Interviewer: Which surface does this binder cover?

Designer: A mostly helical face of an Apea-like HEPN domain-containing protein from Cyanophyceae, with acidic, polar and aromatic patches. Every structure and outcome here is computed, and none is confirmed by experiment.

Interviewer: The target sequence is: MNLKSYHLRVCDNLKSIINESHTQLDLGKYHVFSSDLLQWSNILKSQGTEMKVLENVAYELQFSVFLISSGLYRQAFASLRLVLELALSGILFSSDEFYFRKWKQGLADISWQKITDKDTGIFSITWFKAFCNSEPEQKDREDIEAIAELAKETYRKLSGYVHGGNYTWETKDSHIVFNQTQFDLWKSLSDNTSRIILYSLLVRFSQDLSSENLSKVEDCLTNIIDDIKITRVILGRPL

The 77-residue minibinder starts as: MTKREELRRLARRLAREIFYRDFDDYEYMKEKLKEVAKELGDDDYPEFYEEFLEEYKRRLKSFFGIFGLEPDFDDLR

Here is the predicted structure of the unmutated complex.
Amino acid sequence: MNLKSYHLRVCDNLKSIINESHTQLDLGKYHVFSSDLLQWSNILKSQGTEMKVLENVAYELQFSVFLISSGLYRQAFASLRLVLELALSGILFSSDEFYFRKWKQGLADISWQKITDKDTGIFSITWFKAFCNSEPEQKDREDIEAIAELAKETYRKLSGYVHGGNYTWETKDSHIVFNQTQFDLWKSLSDNTSRIILYSLLVRFSQDLSSENLSKVEDCLTNIIDDIKITRVILGRPL
Amino acid sequence: MTKREELRRLARRLAREIFYRDFDDYEYMKEKLKEVAKELGDDDYPEFYEEFLEEYKRRLKSFFGIFGLEPDFDDLR
């Protein structure tokens, strides 16, 4: 057996795991969000606000879903971490052209600390005031703080798989075999990731979107973040 | 909200819902489209269906295109 035929046999095993994953689990929720991100990219482009990074985020999420269905769990978590990082860094870069140009040229790295900075990050009160044109009341600040904490917790858990944390040392089932526990963890972190990203898109861009374009993404807003009360303040109406 | 706007919102919602369930759940799609046709009647259904088909095809093409694939639209005849 040569290297080519060995790789083809690995693909046959992945097909077997994919079949098992899809007989037991519904992944539809997770692939539809990739399509929602492409929708966001399209409506922003139609208004002259190009966020090409959302296409890369959509690709990476679609890849993460494929990896989880294939039994490649550690790789699926690493891919999901990149989904979160790329989306939030893209939102930050939308307001910081200098940092964006340095990053594009390889002169700066993406920094979670800069994205989530208490005073200037995308979850700060200053950021909210700048893009939503309003001072949040105390109950609204609690929602912002809850999303910021969710992002911190989600990123920390995902980072354990990328940096060789205890999750990677305890993952004895890292071989290509179906694992319900790993799949359920991925689903939870993917749910958090989509809520964090969609909330952050809404805060950054809601005042820029026409009513027509906002209506094109209202179904994902309703399905994913309707329970976050501050969305009603941001939109000036219920979902 | 205009009638046209209401029909377009319904169309986008259904297209997203079908995409959520499965790309090619043709029997589910046919059932739902029959229900909508009955509710809307002959005057409103064509505008709904035009928007639905446009939205559904756009989602499929973009999603399949990410991995270098092309969807088959022949089942939507």
């Amino acid at each position: 057996m040569n290297l080519k035929s060995y790789h083809l046999r690995v693909c046959d095993n992945l097909k077997s795991i994919i079949n098992e994953s899809h007989t037991q689990l519904d992944l539809g929720k997770y692939h539809v969000f990739s399509s929602d991100l492409l929708q966001w990219s399209n409506i922003l482009k139609s208004q002259g606000t190009e966020m090409k990074v959302l296409e890369n985020v959509a690709y990476e999420l679609q890849f993460s879903v494929f990896l989880i269905s294939s039994g490649l769990y550690r790789q699926a978590f690493a891919s999901l971490r990149l989904v979160l990082e790329l989306a939030l860094s893209g939102i930050l870069f939308s307001s910081d052209e200098f940092y964006f140009r340095k990053w594009k040229q390889g002169l700066a790295d993406i920094s979670w600390q800069k994205i989530t900075d208490k005073d200037t990050g995308i979850f700060s009160i200053t950021w909210f005031k700048a893009f939503c044109n309003s001072e949040p009341e105390q109950k609204d600040r609690e929602d912002i703080e809850a999303i910021a904490e969710l992002a911190k917790e989600t990123y920390r858990k995902l980072s354990g798989y990328v940096h060789g944390g205890n999750y990677t040392w305890e993952t004895k089932d890292s071989h290509i075999v179906f694992n319900q526990t790993q799949f359920d963890l991925w689903k939870s972190l993917s749910d958090n990731t989509s809520r964090i990203i969609l909330y952050s898109l809404l805060v950054r861009f809601s005042q820029d979107l026409s009513s027509e374009n906002l209506s094109k993404v209202e179904d994902c807003l309703t399905n994913i973040i309707d329970d976050i009360k501050i969305t009603r303040v941001i939109l000036g109406r219920p979902l | 909200m205009t009638k046209r706007e209401e029909l377009r919102r319904l169309a986008r919602r259904l297209a997203r819902e079908i995409f959520y369930r499965d790309f090619d759940d043709y029997e589910y799609m046919k059932e739902k489209l029959k229900e909508v046709a009955k509710e809307l009647g002959d005057d409103d259904y064509p505008e709904f269906y035009e928007e639905f088909l446009e939205e559904y095809k756009r989602r499929l093409k973009s999603f399949f295109g990410i991995f270098g694939l092309e969807p088959d639209f022949d089942d939507l005849r």

Each mutant is compared with the template, the best design so far. What does Y20E do in the binder's first helix?

Designer: Tyr20 rests against target Gly28, Lys29 and Val32. The replacement is predicted to improve binding, and this mutant becomes the template. Glutamate touches the same residues, so the contacts alone do not explain the gain.

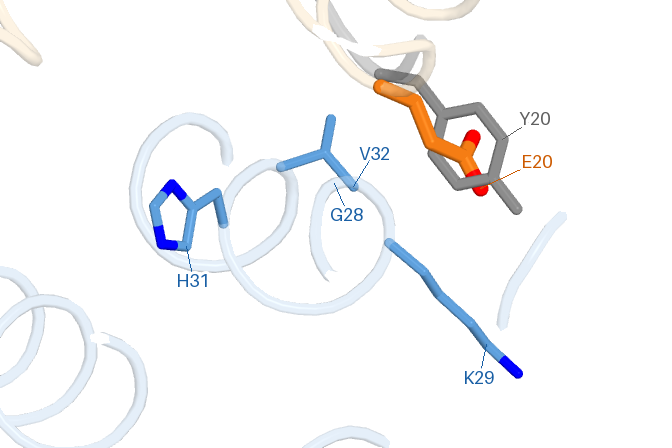
Y20E beside target Gly28, Lys29, His31 and Val32, with the old side chain gray, the new one orange and target residues blue. Throughout, dashed lines are the polar contacts of just the one model drawn; the text follows the consensus of the predictions, so the two can differ.

Interviewer: And F67W, in the third helix?

Designer: Phe67 lies against target Tyr59, Gln62 and Phe63. Predicted binding is about the same, so the template stays. Tryptophan meets target Phe63 and Phe66, apparently trading one aromatic contact for another.

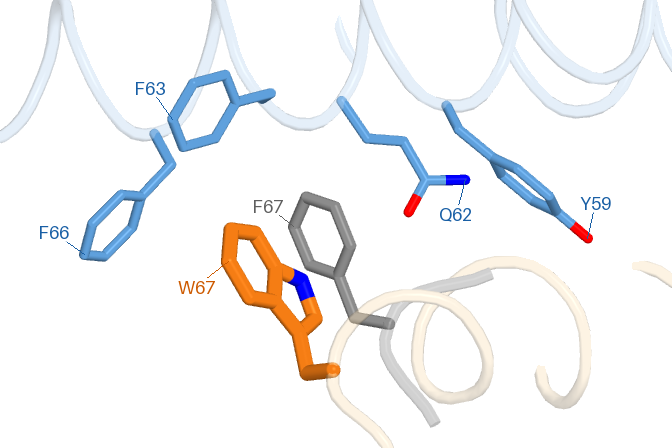
F67W with target Tyr59, Gln62, Phe63 and Phe66.

Interviewer: What about R59K+F63I+I66F, along that helix?

Designer: Arg59 hydrogen-bonds to target Ser35 and forms a salt bridge with Asp36. Binder Phe63 touches target His31, Ser34 and Gln62, while Ile66 covers target Leu38, Ala58, Tyr59 and Gln62. The mutant underperforms in silico. Lysine loses both polar links, isoleucine keeps only His31, and the new phenylalanine retains Ile66's partners. The first two replacements seem the likelier causes.

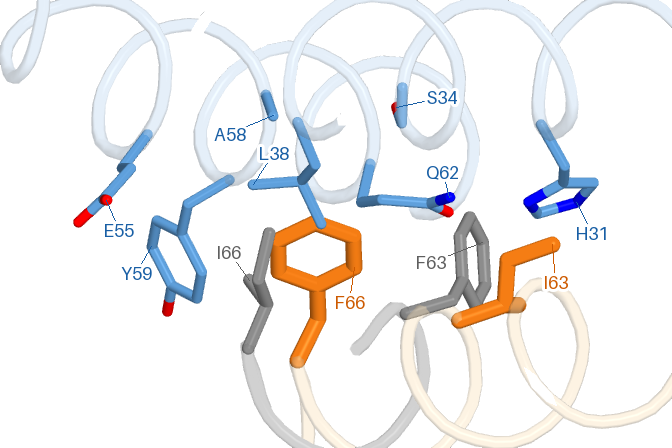
I66F and F63I near target His31, Leu38, Tyr59 and Gln62.

Interviewer: How does R9Q+R16M+I66M fare?

Designer: On the first helix, Arg9 pairs with target Glu218 and Arg16 with target Asp36; Ile66 sits by target Tyr59. The combination is predicted to impair binding. Both salt bridges vanish, while Met66 keeps the old packing, so lost charge pairing is a plausible reason.

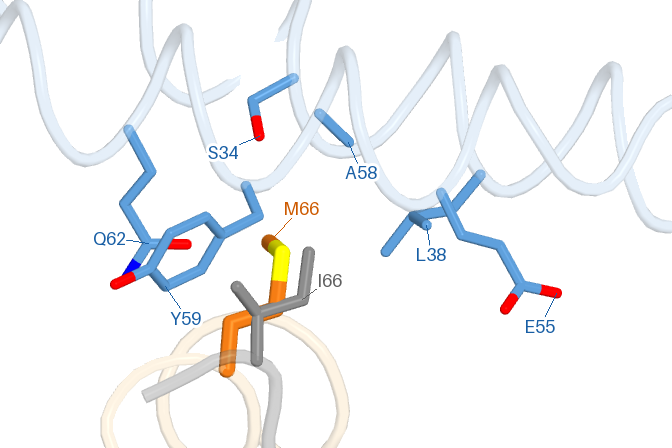
I66M among target Leu38, Ala58, Tyr59 and Gln62.

Interviewer: And R13S+R59K+K61T?

Designer: Arg13, on the first helix, pairs with target Asp219, Arg59 holds target Ser35 and Asp36, and Lys61 has no lasting partner. This mutant underperforms the template in silico. Neither Ser13 nor Thr61 engages the target, and Lys59 keeps only the Ser35 bond. Again, missing salt bridges may be responsible.

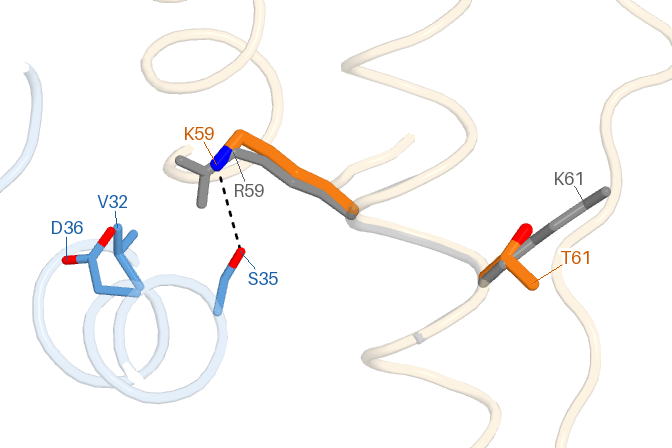
R59K and K61T with target Val32, Ser35 and Asp36.

Interviewer: What does R59K do alone?

Designer: It changes the residue linking target Ser35 and Asp36, and that is enough to impair predicted binding. Lysine turns to target Asp219, while binder Arg12 and Arg13 lose some contacts. Positive charge seems insufficient: arginine's broad guanidinium group can bond to neighboring residues in a way lysine's amine may not match.

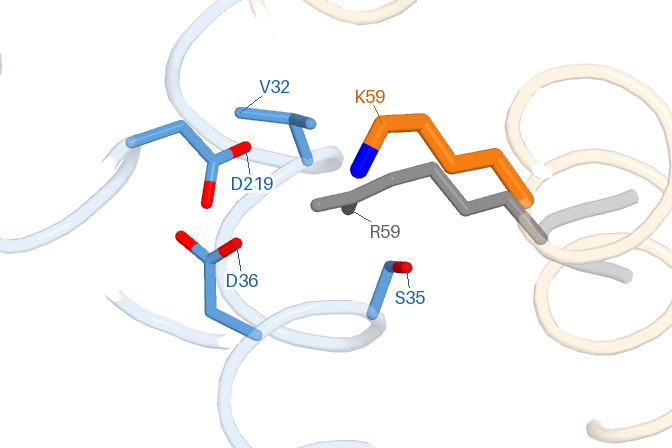
R59K near target Ser35, Asp36 and Asp219.

Interviewer: What happens with E20G+R58N+F67Y?

Designer: Glu20 touches target Gly28, Lys29 and Val32, Arg58 bonds to target Gln39, and Phe67 occupies the aromatic patch. The prediction is essentially unchanged, and the template stays. Gly20 only grazes the target and Asn58 loses contact, but Tyr67 adds hydrogen bonds to the backbone of target Tyr59 and Phe63. Gains may offset losses.

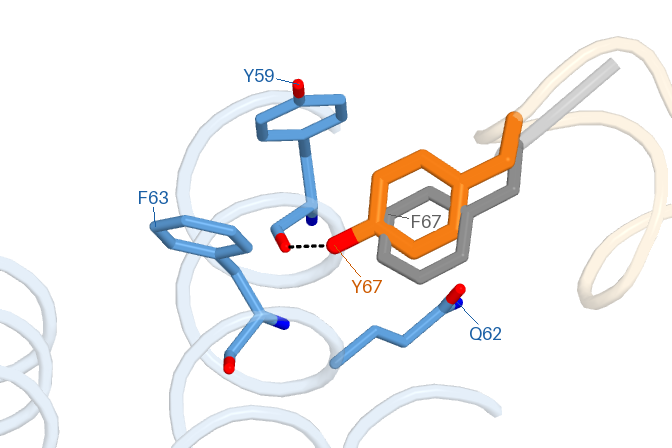
F67Y against target Tyr59, Gln62 and Phe63.

Interviewer: And R9H+R13Y+F19L?

Designer: The arginines pair with target Glu218 and Asp219, and Phe19 leans on target His31, Val32 and Ser35. The mutant roughly ties in silico and is not kept. His9 and Leu19 make little contact, but Tyr13 packs against target Asp219 and bonds to Thr222. Binder Arg16 also gains a salt bridge to Asp219, which may help compensate.

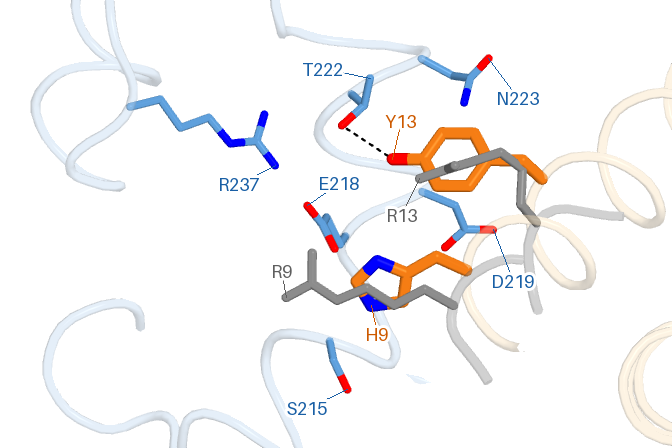
R13Y and R9H near target Glu218, Asp219 and Thr222.

Interviewer: What about R16H?

Designer: Arg16 spans target Val32, Asp219 and Cys220 and pairs with Asp36. Histidine is predicted to impair binding. It loses Cys220 and offers Asp36 a hydrogen bond in place of the salt bridge, probably because it is shorter and mostly uncharged.

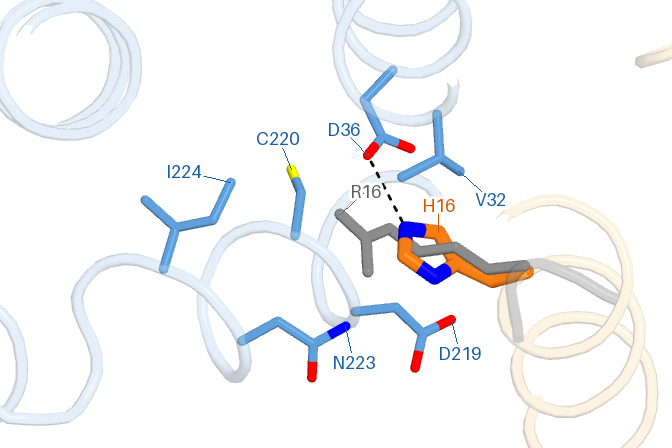
R16H among target Val32, Asp36, Asp219 and Cys220.

Interviewer: How does R59Y compare?

Designer: Against the template, where Arg59 bonds to target Ser35 and Asp36, it underperforms in silico. Tyrosine simply rests on Ser35, suggesting that bulk cannot substitute for those polar links.

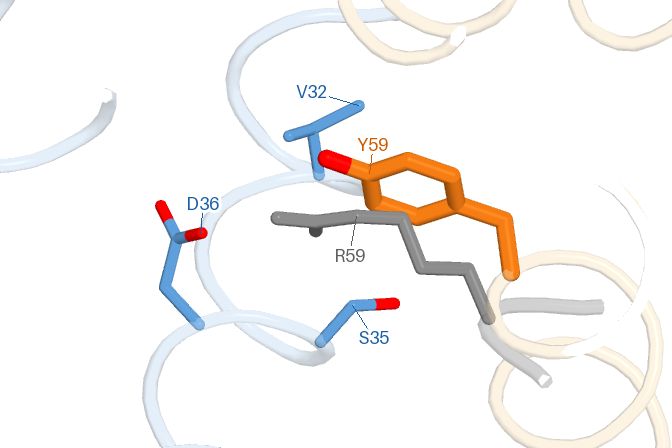
R59Y beside target Val32, Ser35 and Asp36.

Interviewer: And R59V?

Designer: The same bonds to target Ser35 and Asp36 are at stake. Valine is predicted to impair binding severely. It touches Ser35 but forms neither bond, and lacking reach as well as charge may explain the larger loss.

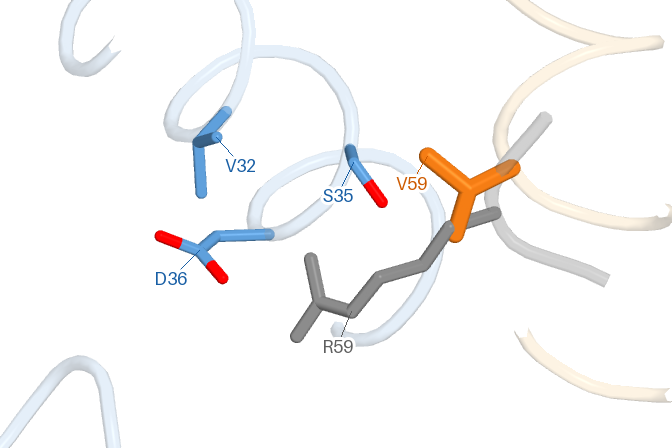
R59V beside target Val32, Ser35 and Asp36.

Interviewer: What does S62D+I66F+F67W do?

Designer: Ser62 just brushes target Leu38, while Ile66 and Phe67 cover the area around target Tyr59 and Gln62. This mutant outperforms in silico and becomes the template. Asp62 hydrogen-bonds to target Ser35, contacts Leu38 and makes a backbone hydrogen bond with Gln62. Binder Phe66 meets target Tyr59, and Trp67 meets target Phe63 and Phe66. F67W alone makes little difference, so the gain probably needs at least one of its companions, though neither is isolated.

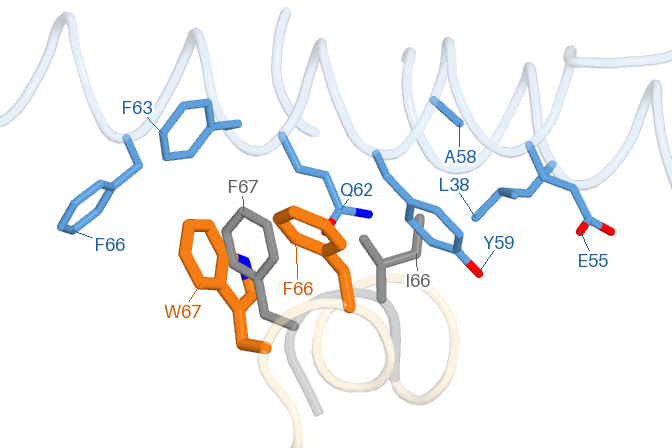
I66F and F67W with target Tyr59, Gln62, Phe63 and Phe66.

Interviewer: On that template, what about F19V+E20V+R59N?

Designer: Phe19 now only skims the target, Glu20 touches target Lys29 and Val32, and Arg59 retains both polar links. The mutant underperforms by a wide margin in silico. Both valines contact target Val32, and Asn59 bonds to Ser35 without the Asp36 salt bridge. That loss is a likely contributor, given the other Arg59 replacements.

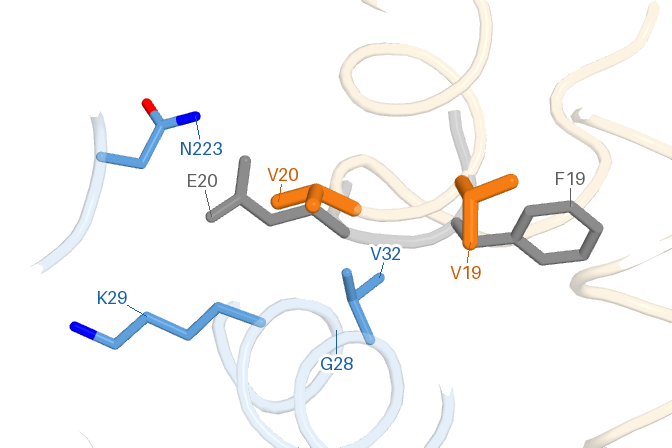
E20V and F19V near target Gly28, Lys29 and Val32.

Interviewer: And R12E+R13Y+F63L?

Designer: Arg12 contacts target Ser215 and Lys216, Arg13 pairs with target Asp219, and binder Phe63 covers target His31, Val32 and Ser35. Together the replacements are predicted to impair binding greatly. Leu63 keeps those partners, but Glu12 scarcely reaches the target and Tyr13 has no stable contact. Removing two positive charges and adding a negative one near Asp219 is probably costly.

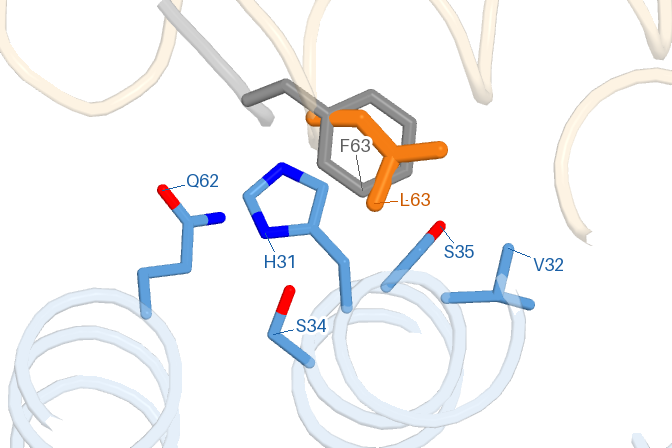
F63L against target His31, Val32 and Ser35.

Interviewer: How does R9H+F23P+R58I fare?

Designer: Arg9 pairs with target Glu218, loop residue Phe23 touches target His31, and Arg58 lies against target Gln39. In silico, the mutant underperforms heavily. His9 touches Glu218 without a salt bridge, and Pro23 and Ile58 lose contact. Other mutants tolerate changes at positions 9 and 58, which casts suspicion on proline, but those use an earlier template.

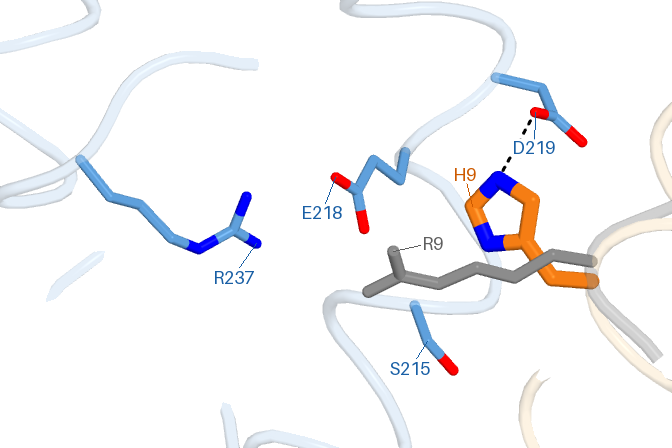
R9H near target Ser215, Glu218, Asp219 and Arg237.

Interviewer: Which design is best overall?

Designer: Y20E+S62D+I66F+F67W, which far outperforms the start in silico and has a confidently predicted interface. Its sequence is: MTKREELRRLARRLAREIFERDFDDYEYMKEKLKEVAKELGDDDYPEFYEEFLEEYKRRLKDFFGFWGLEPDFDDLR

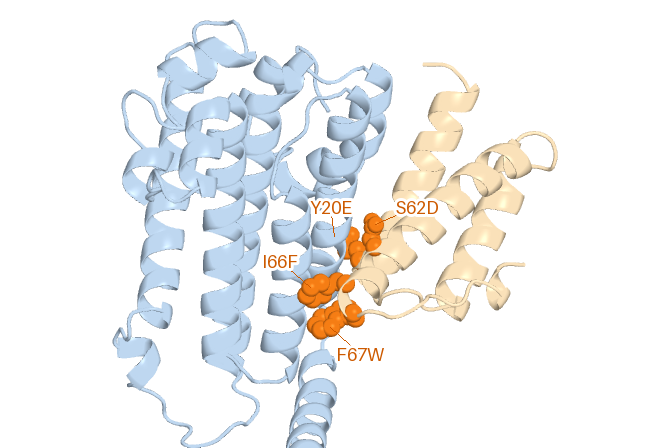
The final complex, with the target pale blue, the binder pale orange and side chains that differ from the start as orange spheres.

Interviewer: So what does this target want from a binder?

Designer: The predictions favor arginine at binder positions 16 and 59, both reaching target Asp36, with Arg9, Arg12 and Arg13 lining the stretch from target Ser215 to Asp219. They favor glutamate at position 20 and, as a group, Asp62 beside target Ser35 with Phe66 and Trp67 on the aromatic patch. Binder Phe23 and Phe63 supply packing around target His31. They argue against replacing Arg59, even with lysine, or shortening Arg16. Less certainly, because those replacements come in combinations, they disfavor an acid at position 12 and proline at 23.